# Designing a minibinder against a UspA domain protein

The target is a UspA domain-containing protein from malvids: MAEEKSGKKQVMVAIDDSDCSKHALRWMLSYLKDSLADSEIILFTAQPQLDLSSVYASSYGAAPIELINSMQQNYKNAALNRIEDGTKICAESGVTPKKVMEFGNPKEAICDAVEKLGVDLLIVGSHGKGALERTFLGSVSNYCVNKAKCPVLVVRTKA

The starting design is a 91-residue minibinder: SPEPVDIVEIRVRKGQFSRLLVAIILELLLRAGSLVFGDRPPDPDADYSDEELERLLAAAIAALSPDISIAPGSGDDDDPEFPIPLVQRPD

A model of the two together, with the target as the first chain:
Amino acid sequence: MAEEKSGKKQVMVAIDDSDCSKHALRWMLSYLKDSLADSEIILFTAQPQLDLSSVYASSYGAAPIELINSMQQNYKNAALNRIEDGTKICAESGVTPKKVMEFGNPKEAICDAVEKLGVDLLIVGSHGKGALERTFLGSVSNYCVNKAKCPVLVVRTKA
Amino acid sequence: SPEPVDIVEIRVRKGQFSRLLVAIILELLLRAGSLVFGDRPPDPDADYSDEELERLLAAAIAALSPDISIAPGSGDDDDPEFPIPLVQRPD
């Protein structure tokens, strides 16, 4: 057996509910198809942390356990829907992604995943603005540009 | 005519250049329809120094859009205190 190249390059796309994250995924699949043919594609999303203060404020005599379970299921379902949407987008280009869901604040969870998974390239979307916008990066994309331990490619949708 | 609406920022630090990044640069150049590197494009399998990769990346971004920027000093700083390039208009 010939000496194997160290594993496939890991390319991660961070997705949320926004159109800009889906656009970044489609952009990658359309514009980088040949460059990424030998790479593993990771779809990543963060599942929000349950806010117990909001739970207490919303209790009106209902059992707290039932309310907590319903809220947790809604967060999980939202994360699963994001991954499902991204998977369908990948399938349109013949790509089967690795799916990763983490709990926590998205910007921190993304950067932690970059380290844990040995990500070689991170792709994030950002909100598009007019050509003169100097602060068009969202808080997640700006954080990743400053903190991620790998190259970061930010794709912006034109307004 | 190409779709001119996507703006792309690539942040790269010293030691992060790779064959993957070179391949991405070359693919972006090909899709932009630019032949900015003379008679033939750079070989994605060649060994490039960090300085050569910085020049290649800067040339590729310039060929794709004036709104694209690259992090300066991507090859020599353990502390990323260098300004993070954002898409900006020239003054």

The target site combines a helical region around Trp27, Tyr31 and Leu32, a strand running from Val152 to Val155, and loops carrying Phe136, Leu137, Pro151 and Arg156.

All structures and binding outcomes here are computed, and none is measured in the laboratory. Each variant is made from, and compared with, the best design so far, called the parent. Mutations always refer to the binder.

## 1. I10L and R31W

Binder Ile10 lies in the first strand and Arg31 in the first helix. The starting design has no reliable placement on the target, so neither has contacts to report. The pair is predicted to be tolerated, with no gain, and is not kept. Placement remains uncertain, so adding a large aromatic side chain does not appear to anchor this variant.

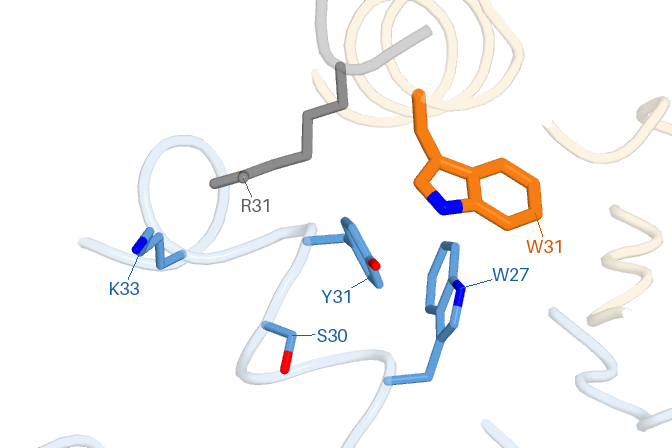
R31W, with the old side chain in gray, the new one in orange, and target Trp27, Ser30, Tyr31 and Lys33 in blue. Throughout, dashed lines are the polar contacts of just the one model drawn; the text counts only contacts that most of the models share.

## 2. R89S

Binder Arg89, in a loop near the C-terminus, likewise has no assignable contacts. With serine here, predicted binding is about the same, and the parent stays. Removing this long, charged side chain does not settle the binder on the target.

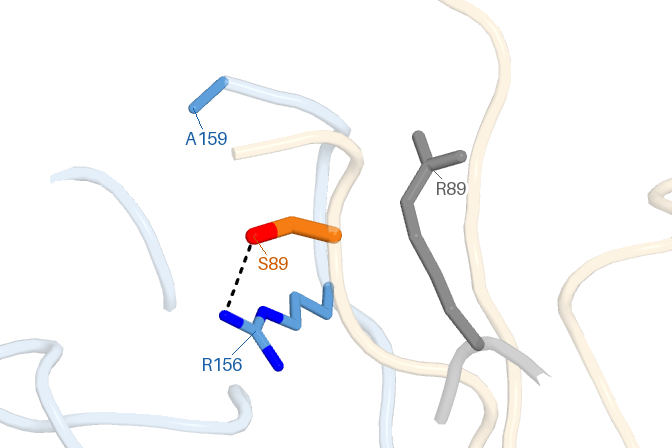
R89S near target Arg156 and Ala159, with the parent overlaid on the new pose.

## 3. E9R

This mutation reverses the charge of binder Glu9, a first-strand residue with no defined partner. The modelled interaction is essentially unchanged, and the mutation is dropped. Neither charge at this position yields a dependable pose.

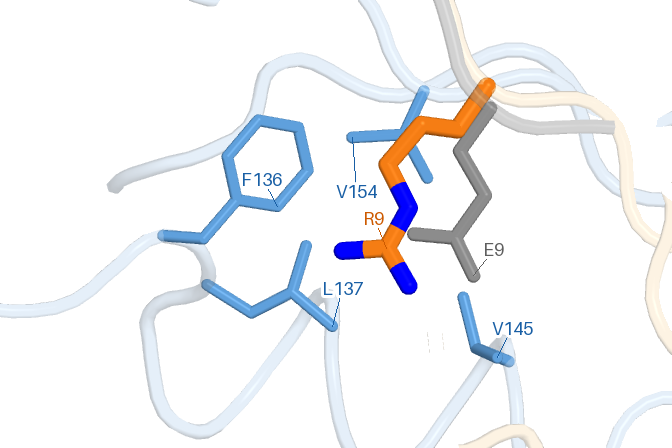
E9R with target Phe136, Leu137, Val145 and Val154.

## 4. L28V

Binder Leu28, in the first helix and also without defined contacts, becomes valine. The variant is a poorer predicted binder and is discarded. Valine is shorter and less suited to helices, which may matter, but neither design is placed well enough for contacts to explain the result.

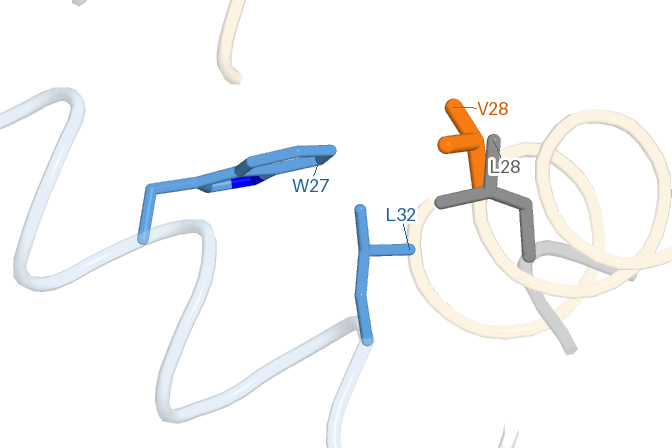
L28V with target Trp27 and Leu32.

## 5. E9M and R89I

Binder Glu9 and Arg89, both still without assignable partners, become hydrophobic. The modelled interaction gets stronger, and this variant becomes the parent.

The binder now has a defined pose. Met9 rests against target Leu137 and Val154, and its backbone hydrogen-bonds to that of Val154, as in paired strands. Ile89 makes no lasting contact. A flexible, nonpolar methionine plausibly suits this patch better than glutamate or arginine, although this variant alone cannot separate the two mutations.

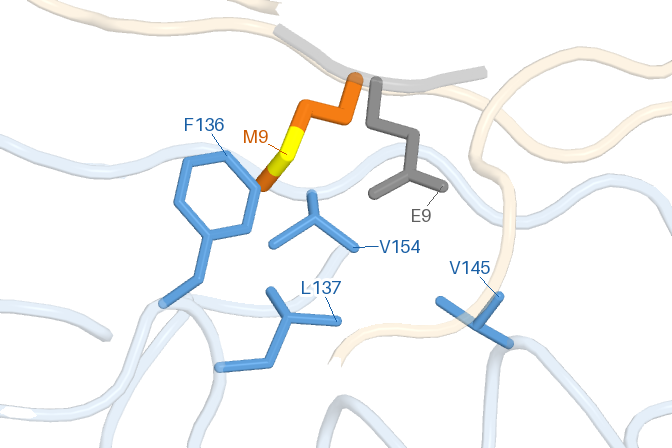
E9M with target Phe136, Leu137, Val145 and Val154.

## 6. M9E

Binder Met9, which touches target Leu137 and Val154, returns to glutamate while Ile89 remains. The reversal is predicted to be damaging, so methionine stays. The defined pose disappears, showing that R89I alone cannot sustain it. The likely cause is the cost of burying a charge against nonpolar side chains.

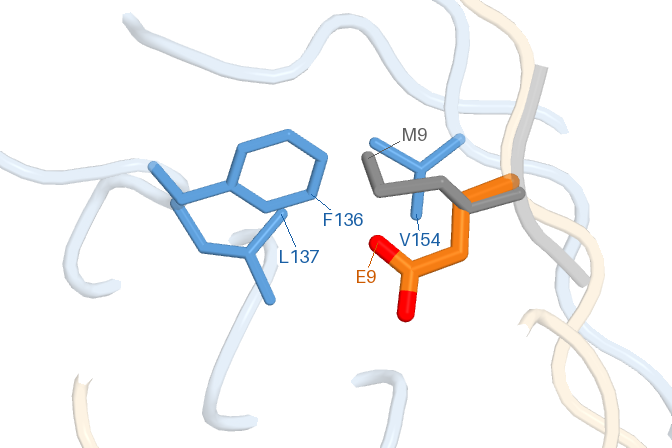
M9E with target Phe136, Leu137 and Val154.

## 7. V5D

Binder Val5, in the N-terminal loop, only grazes target Arg156, Thr157 and Lys158. Aspartate is predicted to be tolerated without benefit, and the parent is retained.

The binder shifts, Asp5 forms a salt bridge with target Lys158, and binder Pro2 meets target Trp27. These gains may be offset by losses: binder Asp67 gives up its own salt bridge to Lys158, binder Arg31 its hydrogen bond to target Ser30, and binder Ile68 its contact with target Phe136.

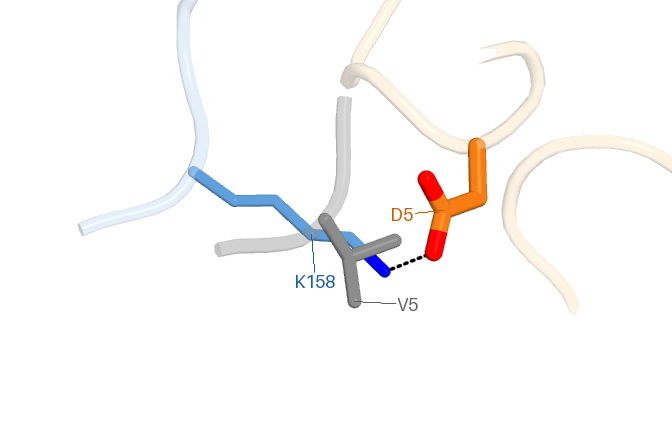
V5D and target Lys158, with the parent superimposed on the new pose.

## 8. F82L

Binder Phe82 is a loop residue with no persistent target contact. Leucine leaves the modelled interaction about as strong and is not adopted. The pose moves and Leu82 brushes target Asn142, Val145 and Asn146, probably too lightly to matter.

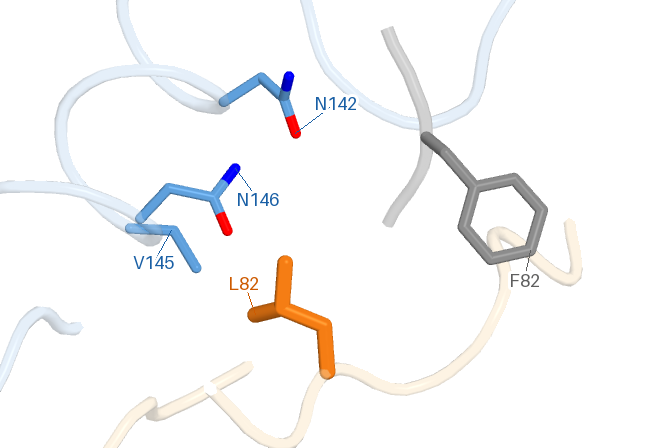
F82L near target Asn142, Val145 and Asn146, with the parent overlaid on the new pose.

## 9. V5R

Binder Val5, still in glancing contact with target residues 156 to 158, now becomes arginine. This variant is a better predicted binder and takes over as parent.

Arg5 itself finds no stable partner. Instead the binder shifts, so that its Pro2 lies against target Arg26 and Trp27 and makes a backbone hydrogen bond to Tyr31. The salt bridge from binder Asp67 to target Lys158 is lost. The benefit may come from seating the N-terminal loop on the target helix more fully than V5D does.

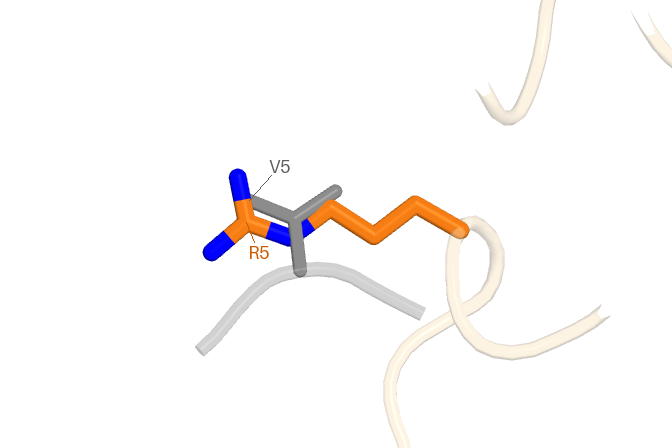
V5R, with the parent overlaid on the new pose and no target residue near enough to show.

## 10. I89P

Binder Ile89 makes no sustained contact from its C-terminal loop. With proline, the modelled interaction gets much stronger, and the mutation is carried forward.

Pro89 also lacks a steady partner. Elsewhere, binder Met9 gains contact with target Phe136, and binder Arg11 hydrogen-bonds to the backbone of target Cys150, while binder Pro4 loses a backbone hydrogen bond to target Trp27. Proline may restrain the tail, but the contacts do not clearly account for so large an effect.

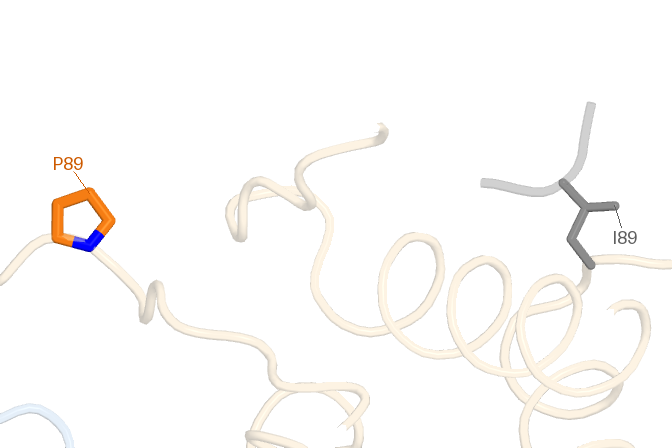
I89P, with the parent superimposed on the new pose and no target residue within drawing range.

## 11. I24V

Binder Ile24, in the first helix, sits against target Leu32. Shortening it to valine is predicted to be severely damaging, and the parent stands. Val24 still touches Leu32, so no lost partner explains the drop. Looser packing and valine's lower helix preference are possible reasons.

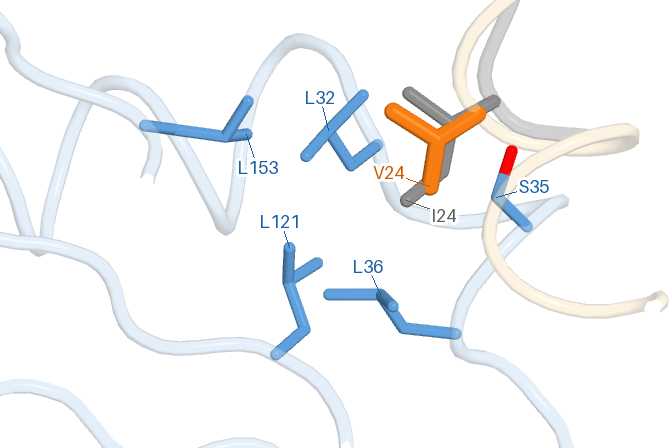
I24V with target Leu32, Ser35, Leu36, Leu121 and Leu153.

## 12. V87P

Binder Val87, in the C-terminal loop, contacts target Phe136. Proline is predicted to be advantageous, giving a new parent. Pro87 has no consistent target contact, so direct packing does not explain the gain. As at position 89, a stiffer loop may help indirectly.

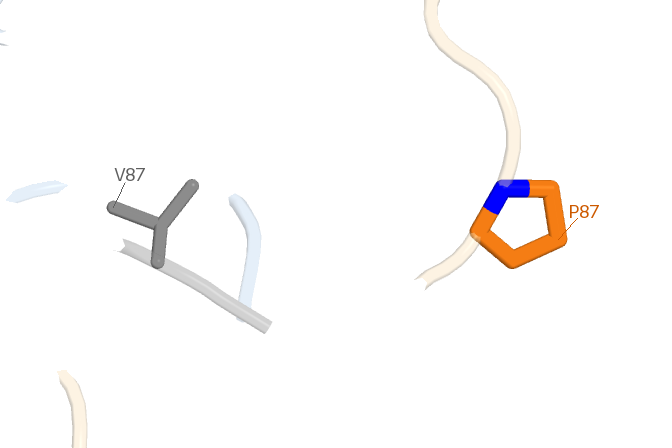
V87P, with the parent overlaid on the new pose and no target residue close enough to appear.

## 13. M9E and I10L

In the binder's first strand, Met9 now touches target Phe136, Val145 and Val154, while Ile10 lies against target Leu153. The double mutant is a far poorer predicted binder and is rejected.

Leu10 still meets Leu153. Glu9 keeps the backbone hydrogen bond and packing with Val154, but not the contacts with Phe136 and Val145. Binder Arg11 and Gln16 lose hydrogen bonds to the backbone of target residues 148 to 150, although binder Asp6 and Arg13 gain contacts with target Trp27 and Val145, respectively. Variant 6 makes the charge at position 9 the likelier cause, but I10L may contribute.

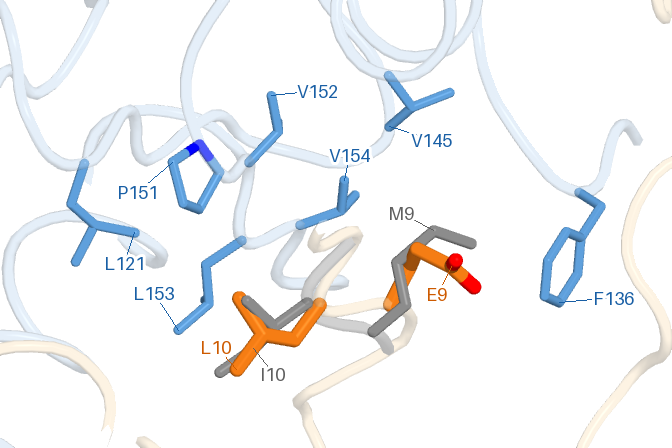
M9E and I10L with target Leu121, Phe136, Val145 and Pro151 through Val154.

## 14. P2M

Binder Pro2, in the N-terminal loop, nestles against target Arg26, Trp27 and Tyr31, with a backbone hydrogen bond to the tyrosine. The modelled interaction gets much weaker with methionine, so proline is retained.

Met2 holds no contact, and the pose shifts. Binder Glu3 loses its backbone hydrogen bond to target Trp27. Binder Ile7 moves from Trp27 to target Phe136 and replaces binder Asp6 in pairing with target Arg156, while binder Val8 moves onto Trp27. Proline's rigid ring often fits well against aromatic rings, and here it probably keeps the whole segment in register.

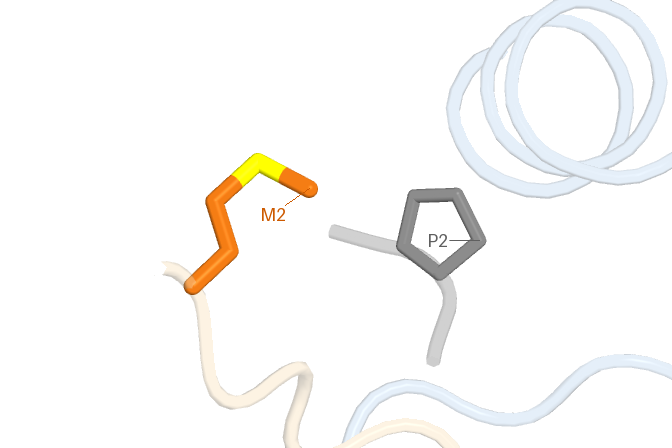
P2M, with the parent superimposed on the new pose and no target residue near enough to draw.

## 15. L21V

Binder Leu21, in the first helix, presses against target Pro151. Valine is predicted to be strongly damaging and is not kept.

Val21 still reaches Pro151, and binder Asp6 gains contact with target Trp27. However, binder Met9 and Glu27 lose their packing with target Val145 and Leu32, respectively, and binder Ala23 loses its backbone hydrogen bond to target Ser35. The shorter, beta-branched side chain may disturb how the helix and strand sit together on the target.

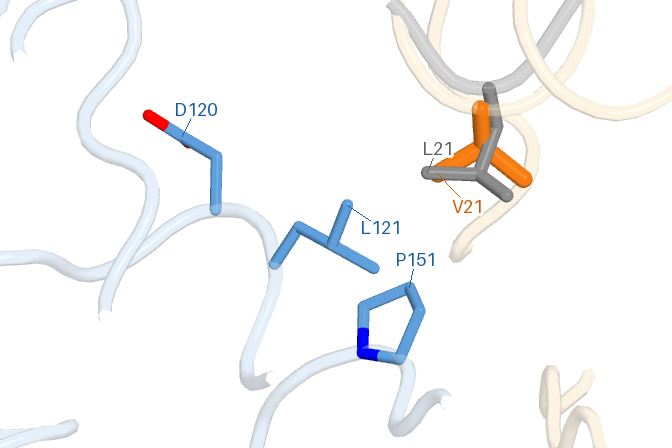
L21V with target Asp120, Leu121 and Pro151.

## The resulting design

The best design overall is variant 12: SPEPRDIVMIRVRKGQFSRLLVAIILELLLRAGSLVFGDRPPDPDADYSDEELERLLAAAIAALSPDISIAPGSGDDDDPEFPIPLPQPPD

It differs from the start by V5R, E9M, V87P and R89P, and is a far better predicted binder with a well-defined modelled interface. In this complex, binder Arg5 makes a backbone hydrogen bond to target Arg156.

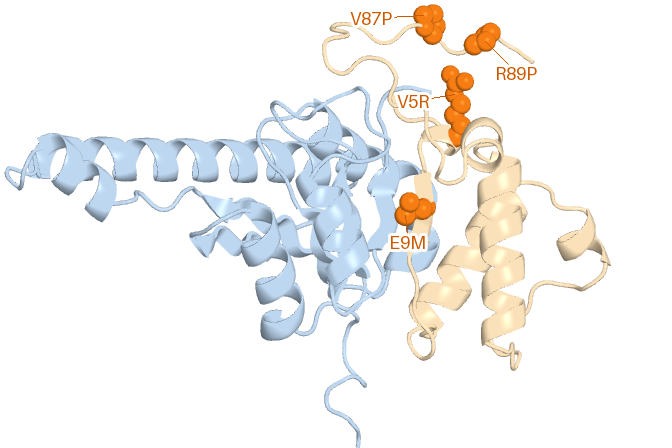
The final complex, with the target in pale blue, the binder in pale orange, and side chains that differ from the start as orange spheres.

## What this target wants from a binder

The predictions favor a binder strand that pairs with the backbone of target Val152 and Val154 and carries nonpolar side chains. Binder Val8 and Met9 cover target Phe136 and Val154, while binder Ile10 meets target Leu153. Further along, the polar side chains of binder Arg11, Arg13 and Gln16 hydrogen-bond to the target backbone between Val145 and Cys150, though these positions are not tested by mutation.

They also favor proline at binder position 2, against target Trp27 and Tyr31, and bulky aliphatic residues in the first helix: Leu21 on target Pro151, Ile24 on target Leu32, and Leu28 on target Trp27 and Leu32. Arginine at binder position 5 and prolines at 87 and 89 appear to help indirectly.

The changes to avoid, according to the predictions, are glutamate at binder position 9, methionine in place of Pro2, and valine at positions 21, 24 or 28.